The binder covered a largely nonpolar surface of its target, a toluene monooxygenase protein from Alphaproteobacteria, formed by several β-strands and their adjoining loops. All structures and outcomes described here were computed, and remain predictions unverified by experiment.

Target sequence: MDSFPLVINFQGDYGMKVMMVDPDTTTIGEVARIAHDELVGVVVKPLPPGTRLVVRRHTDGQPLDDGKTVAAAGLVFLEAVDIVHG

Starting binder: GLSFYLNGKVDVEIFRSFARKVFEIYNKAKSIEEFTEDLIEAIKEFRDKVLAARKSPDPINERLPVSVSSEELGSHDLEFRITDDDVKLVN

Predicted structure:
Amino acid sequence: MDSFPLVINFQGDYGMKVMMVDPDTTTIGEVARIAHDELVGVVVKPLPPGTRLVVRRHTDGQPLDDGKTVAAAGLVFLEAVDIVHG
Amino acid sequence: GLSFYLNGKVDVEIFRSFARKVFEIYNKAKSIEEFTEDLIEAIKEFRDKVLAARKSPDPINERLPVSVSSEELGSHDLEFRITDDDVKLVN
């Protein structure tokens, strides 16, 4: 159930958003893709197939593993992450 | 659910503080009218923090799209216009 809010700082194309996810099933890679897809047609062009997005914990810049769920990555309520093109 | 975004650069901690307030409003509001009214006041507080933190004299003229849905509120796509002097719903 999508009940867990994250703050997304989308670098490169500039935007800040809040999105709600299911922390037990939504992966870090999915966060990046969903956030990008919601901004396509507003501030960004559609992703070419195979485009990589890197998610970093905002407080320390640590890259997060795309395959981990939000909970497994240790993100907390309303934690900020930075999304950049890798 | 609840989703909103702001185009442009704002201090992350100011944005997080605003996001926390919006989430609290979302969880407490019993109607879309209550949500909208409380959200306008939260946006004004956010604007004031942004103005206090910036160095530029340029006026604020921004749009804030907000998507909200729940059993109590229904589903709505709202847009607010934020200026130095006012915050108002534009759709």

Initially, the binder's first strand paired with target Met16 and Val18, while its first helix lay across target Val7, His58, Phe77 and Leu78. Each design was made from, and compared with, the best one so far, called the template. Swaps always refer to binder residues and were carried forward only when a design became the template.

## Design 1: N61D

With N61D, predicted affinity increased, and this design became the template. Neither asparagine nor aspartate at this position in the binder's second strand touched the target steadily, so the contacts did not explain the gain.

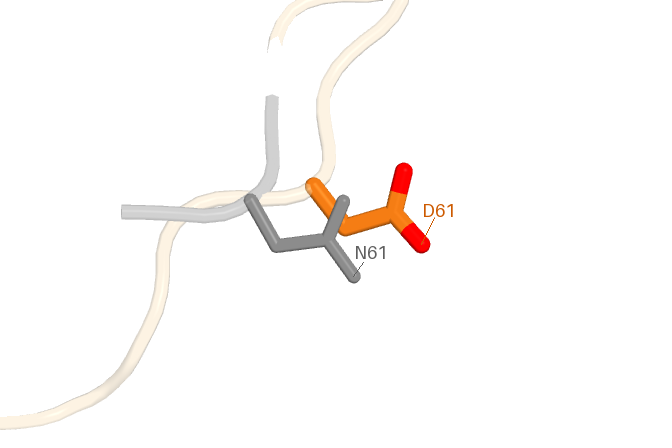
N61D, with no target residue near enough to draw; close-ups show the old side chain in gray, the new in orange and target residues in blue. In every panel, a dashed line is a polar contact in that particular model; the text goes by what most predictions agree on, which may be fewer bonds.

## Design 2: F15H

F15H ranked far worse. From the first helix, Phe15 had rested against target Val7, Met16, Lys17 and Val18, whereas the histidine variant could not be placed reliably. A smaller, more polar ring probably suited this hydrophobic patch poorly.

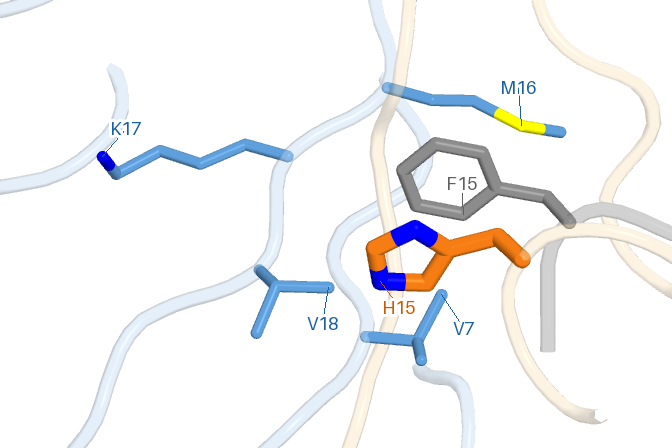
F15H laid onto the earlier pose, with target Val7, Met16, Lys17 and Val18.

## Design 3: V12A

V12A was predicted to diminish binding greatly. Val12, in the same helix, had nestled against target Asn9, Met16 and His58. With alanine, no dependable binding arrangement emerged, perhaps because a lone methyl group left that space underfilled.

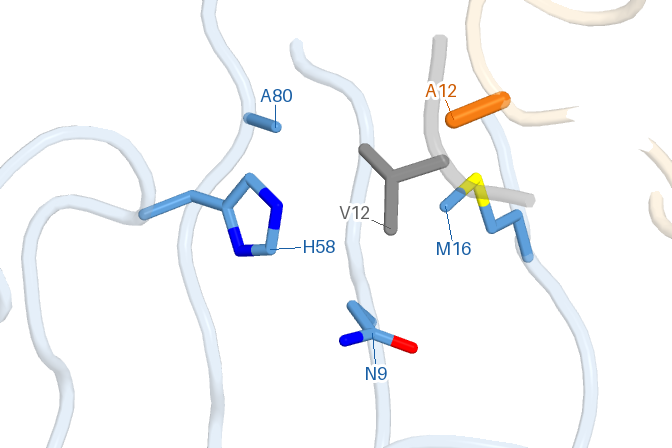
V12A beside target Asn9, Met16, His58 and Ala80.

## Design 4: K9M and V10I

Predicted affinity was lower with K9M and V10I. In the loop preceding the helix, Lys9 had leaned on target Tyr14 and Val10 on target Met16. Methionine made no lasting contact and isoleucine only grazed Met16, so either swap could have loosened the loop's hold.

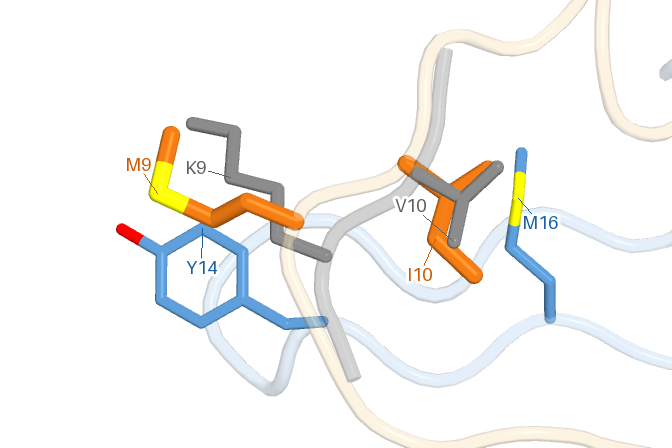
K9M and V10I near target Tyr14 and Met16.

## Design 5: F4W and G8Q

Together, F4W and G8Q were expected to reduce affinity sharply. Trp4 still lay against target Val18 but lacked the backbone hydrogen bond that Phe4 had made to it, while Gln8 kept the loop's backbone bond to target Tyr14. Binder Leu2 and Ser3 also lost contacts, despite gains around target Asp13 and Tyr14. The bulkier indole may have disturbed strand pairing, although it was not tested alone.

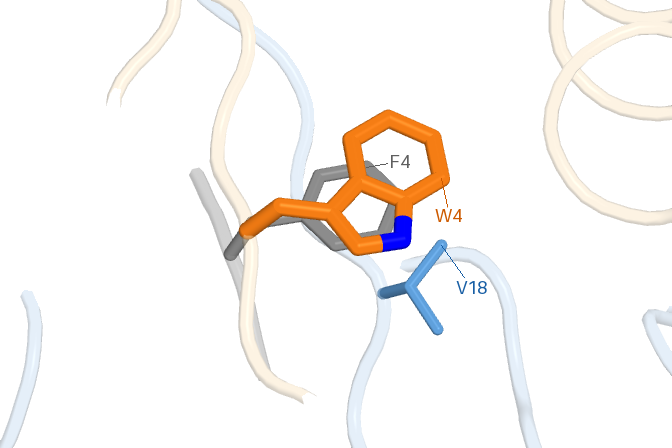
F4W next to target Val18.

## Design 6: E13R and F15Y

The design carrying E13R and F15Y ranked far worse. Glu13 had only brushed target His58, whereas Phe15 had covered the patch around target Val7 and Val18. The new complex was too uncertain to interpret. An unsatisfied tyrosine hydroxyl would fit the histidine result, but the charge reversal could also have contributed.

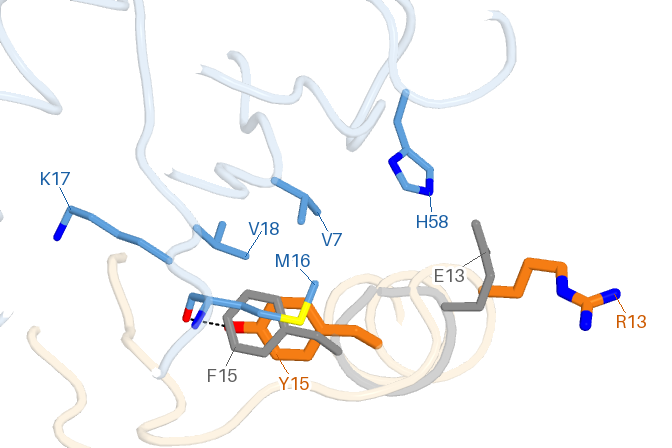
F15Y and E13R with target Val7, Met16, Lys17, Val18 and His58.

## Design 7: Y5N and L6M

Predicted affinity fell steeply with Y5N and L6M, both in the first strand. Tyr5 had reached target Lys17, Leu39 and Val42, but the shorter asparagine retained only Lys17. Met6 preserved the backbone bond to target Met16. Binder Leu2 and Ser3 again lost contacts, while the helix gained some. Reduced reach at position 5 was a plausible cause, inseparable here from L6M.

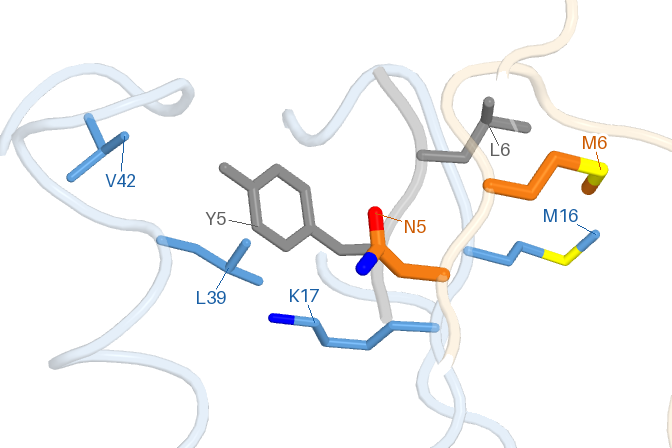
Y5N and L6M alongside target Met16, Lys17, Leu39 and Val42.

## Design 8: Y5R and L89K

Y5R and L89K were predicted to boost binding, and both entered the template. Arg5 gave up tyrosine's contacts with target Leu39 and Val42, but formed a salt bridge with target Asp13 and lay along Gly15, Lys17 and Val43. Binder Lys9 and Arg16 gained hydrogen bonds to the target backbone. Position 89 stayed clear of the target, making the long, positive arginine the likelier contributor. The Leu2 and Ser3 contacts vanished here too, suggesting that they were dispensable.

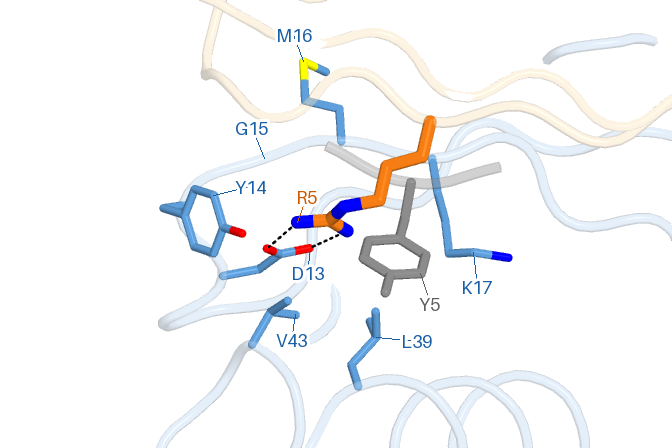
Y5R among target Asp13, Tyr14, Gly15, Met16, Lys17, Leu39 and Val43.

## Design 9: G8R

G8R ranked worse. Both glycine and arginine merely skimmed target Tyr14, Gly15 and Met16, so the contacts offered no explanation. Glycine may have permitted a loop conformation less accessible to other residues.

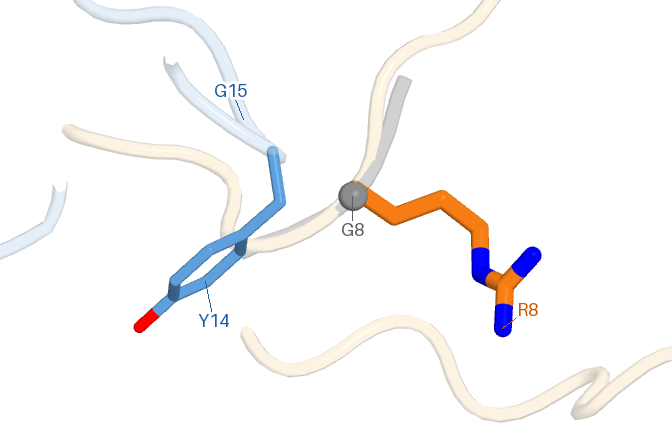
G8R near target Tyr14 and Gly15.

## Design 10: V12I and P65S

With V12I and P65S, predicted affinity decreased. Val12 had touched target His58 in this template, and isoleucine reached Met16 and Ala80 as well. Position 65, in the second strand, made no steady contact with either residue in place. The extra packing brought no net benefit, possibly because isoleucine crowded the site or serine affected the binder's fold.

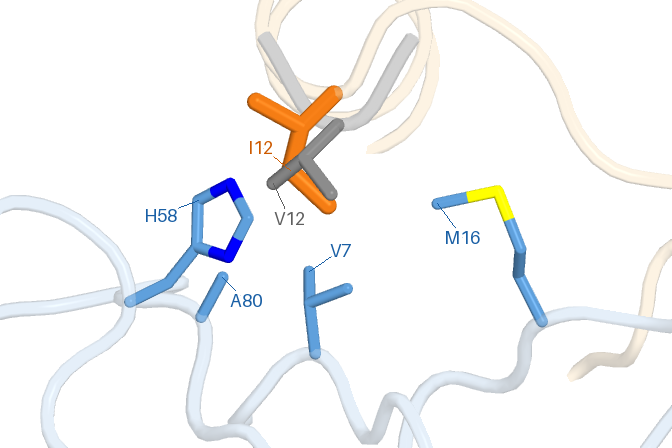
V12I with target Val7, Met16, His58 and Ala80.

## Design 11: S3T and P65N

The pairing of S3T and P65N was expected to enhance affinity, and it became the template. Thr3 lightly touched target Val18 and Met20, where Ser3 had no longer made steady contact. Asn65 remained off the interface, and binder Arg16 lost its bond to the backbone of target Phe77. Threonine's preference for strands may have helped, but the contacts explained little and neither swap was isolated.

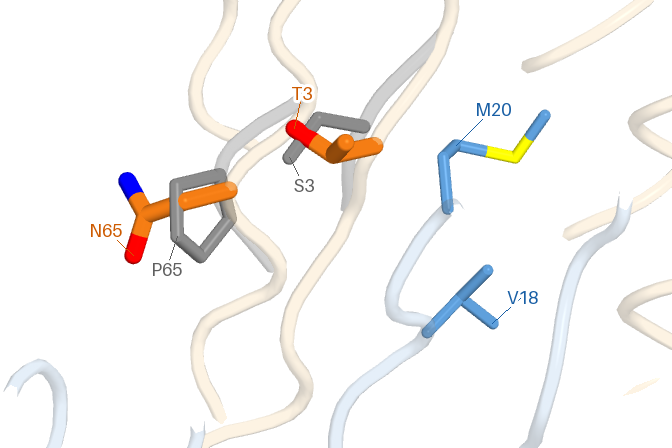
S3T and P65N, with target Val18 and Met20.

## Design 12: V12E and R20S

Predicted affinity was much lower after V12E and R20S. Glu12 scarcely met target Met16 and His58, against which valine had fitted, while helix position 20 remained marginal near target Leu78. Binder Lys9 lost hydrogen bonds to target Asn9 and Asp13, although Leu2 and Thr3 gained contacts. A carboxylate in valine's snug site seemed the likelier liability.

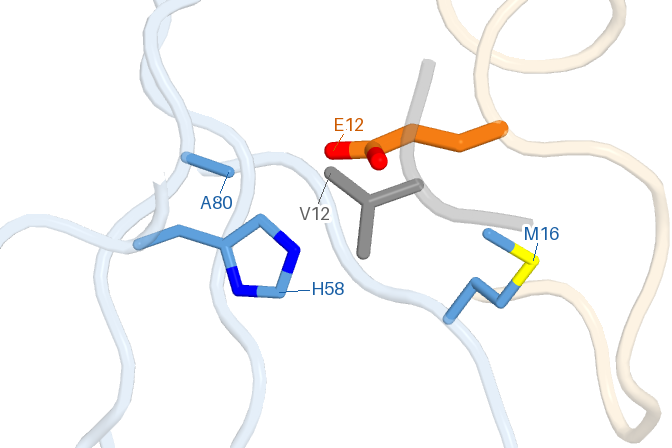
V12E facing target Met16, His58 and Ala80.

## Design 13: F4G and F23W

F4G with F23W ranked far worse. Gly4 kept the backbone bond to target Val18 but lost the side-chain packing. Phe23, farther along the helix, had contacted target Pro5, Val18, Met20, Phe77 and Leu78, of which tryptophan retained only Met20 and Phe77. Both swaps thinned the hydrophobic cover over Val18, and either could have been responsible.

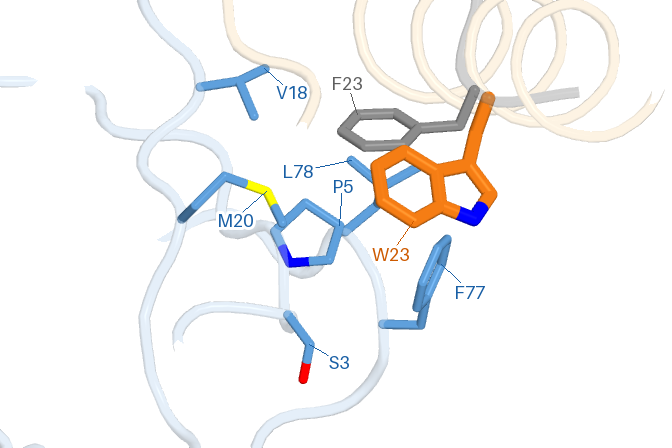
F23W with target Ser3, Pro5, Val18, Met20, Phe77 and Leu78.

## Design 14: R5Y and F23N

R5Y and F23N were predicted to diminish binding severely. They removed the arginine that paired with target Asp13 and the ring seated between target Pro5 and Phe77, and no trustworthy complex resulted. Since earlier templates had accommodated Tyr5, the small, polar Asn23 was the stronger suspect.

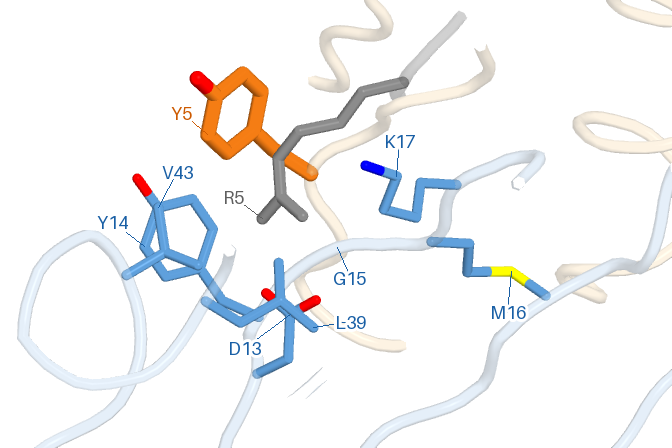
R5Y laid onto the earlier pose, with target Asp13, Tyr14, Gly15, Met16, Lys17, Leu39 and Val43.

## Design 15: T3S and R5Y

Predicted affinity decreased with T3S and R5Y. Ser3, like threonine, made only glancing contacts. Tyr5 spread across target Phe10, Tyr14, Gly15, Met16, Leu39 and Val42 and hydrogen-bonded to the Tyr14 backbone, but the Asp13 salt bridge was gone. Binder Lys9 also lost its bond to that residue's backbone. The result suggested that charge pairing was worth more than broad aromatic contact, though T3S may have shared the cost.

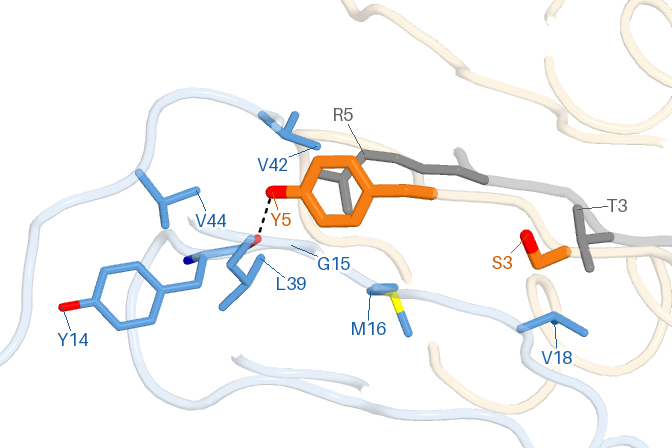
R5Y and T3S, with target Tyr14, Gly15, Met16, Val18, Leu39, Val42 and Val44.

## Design 16: R16F

R16F was expected to reduce affinity substantially. From the helix, Arg16 had hydrogen-bonded to the backbone of target Leu78. Phenylalanine lay against that residue but could not donate such a bond, and binder Lys9 lost its packing on target Tyr14. This part of the target apparently preferred a polar partner.

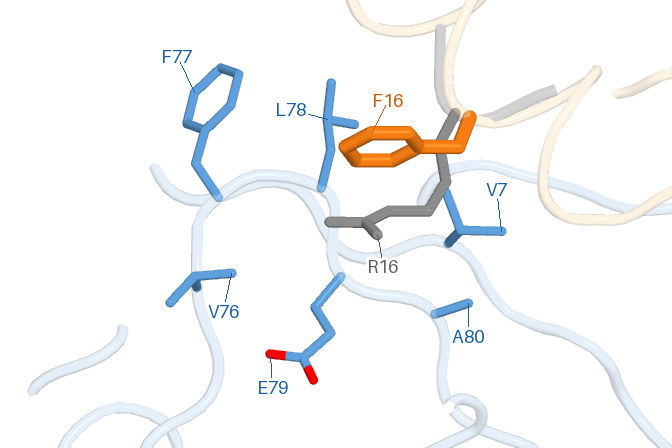
R16F beside target Val7, Val76, Phe77, Leu78, Glu79 and Ala80.

## Design 17: F4K and L6I

The combination of F4K and L6I ranked far worse. Both strand positions kept their backbone bonds, Lys4 still touched target Val18, and Ile6 added packing on target Met16. Binder Lys9 lost its bond to target Asn9. These modest changes hardly explained the drop, although lysine was probably a poor substitute for an aromatic ring on a nonpolar surface.

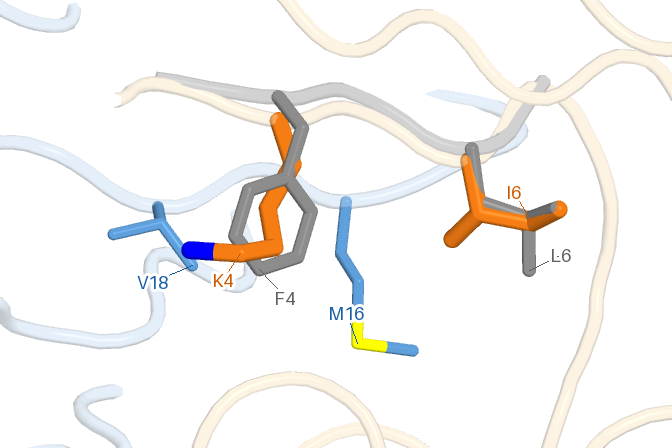
F4K and L6I against target Met16 and Val18.

## The best design and the target's preferences

Design 11 was the best overall, carrying S3T, Y5R, N61D, P65N and L89K. It ranked far better than the starting binder, and its interface was predicted with confidence.

Final binder: GLTFRLNGKVDVEIFRSFARKVFEIYNKAKSIEEFTEDLIEAIKEFRDKVLAARKSPDPIDERLNVSVSSEELGSHDLEFRITDDDVKKVN

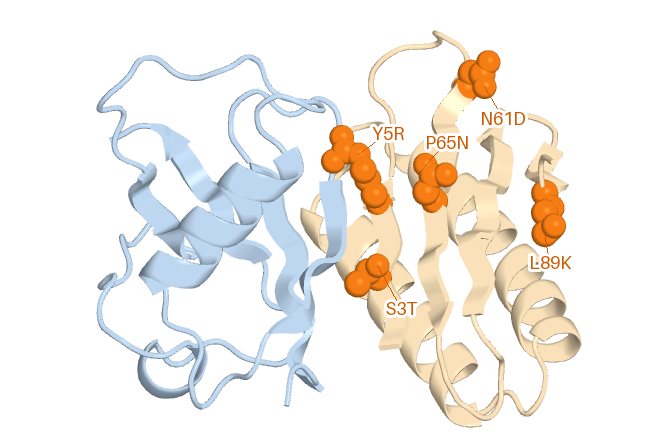
The whole final complex, with the target in pale blue, the binder in pale orange and side chains that differ from the start as orange spheres.

The predictions favored a binder strand paired through positions 4 and 6 with target Val18 and Met16, backed by hydrophobic side chains of closely matched size. These were Phe4 on Val18, Val12 against Met16 and His58, Phe15 over Val7, Met16 and Val18, and Phe23 amid Pro5, Met20, Phe77 and Leu78. Around them, the preferred partners were long and positively charged: Arg5 for target Asp13, Lys9 for target Asn9 and the nearby loop backbone, and Arg16 for the backbone of target Leu78. Glycine was preferred at position 8.

The predictions argued against polar, smaller or bulkier replacements at binder positions 4, 12, 15 and 23, and against trading the polar contacts for nonpolar packing. Only the preferences at positions 8, 12, 15 and 16 were supported by single swaps, leaving the others more tentative.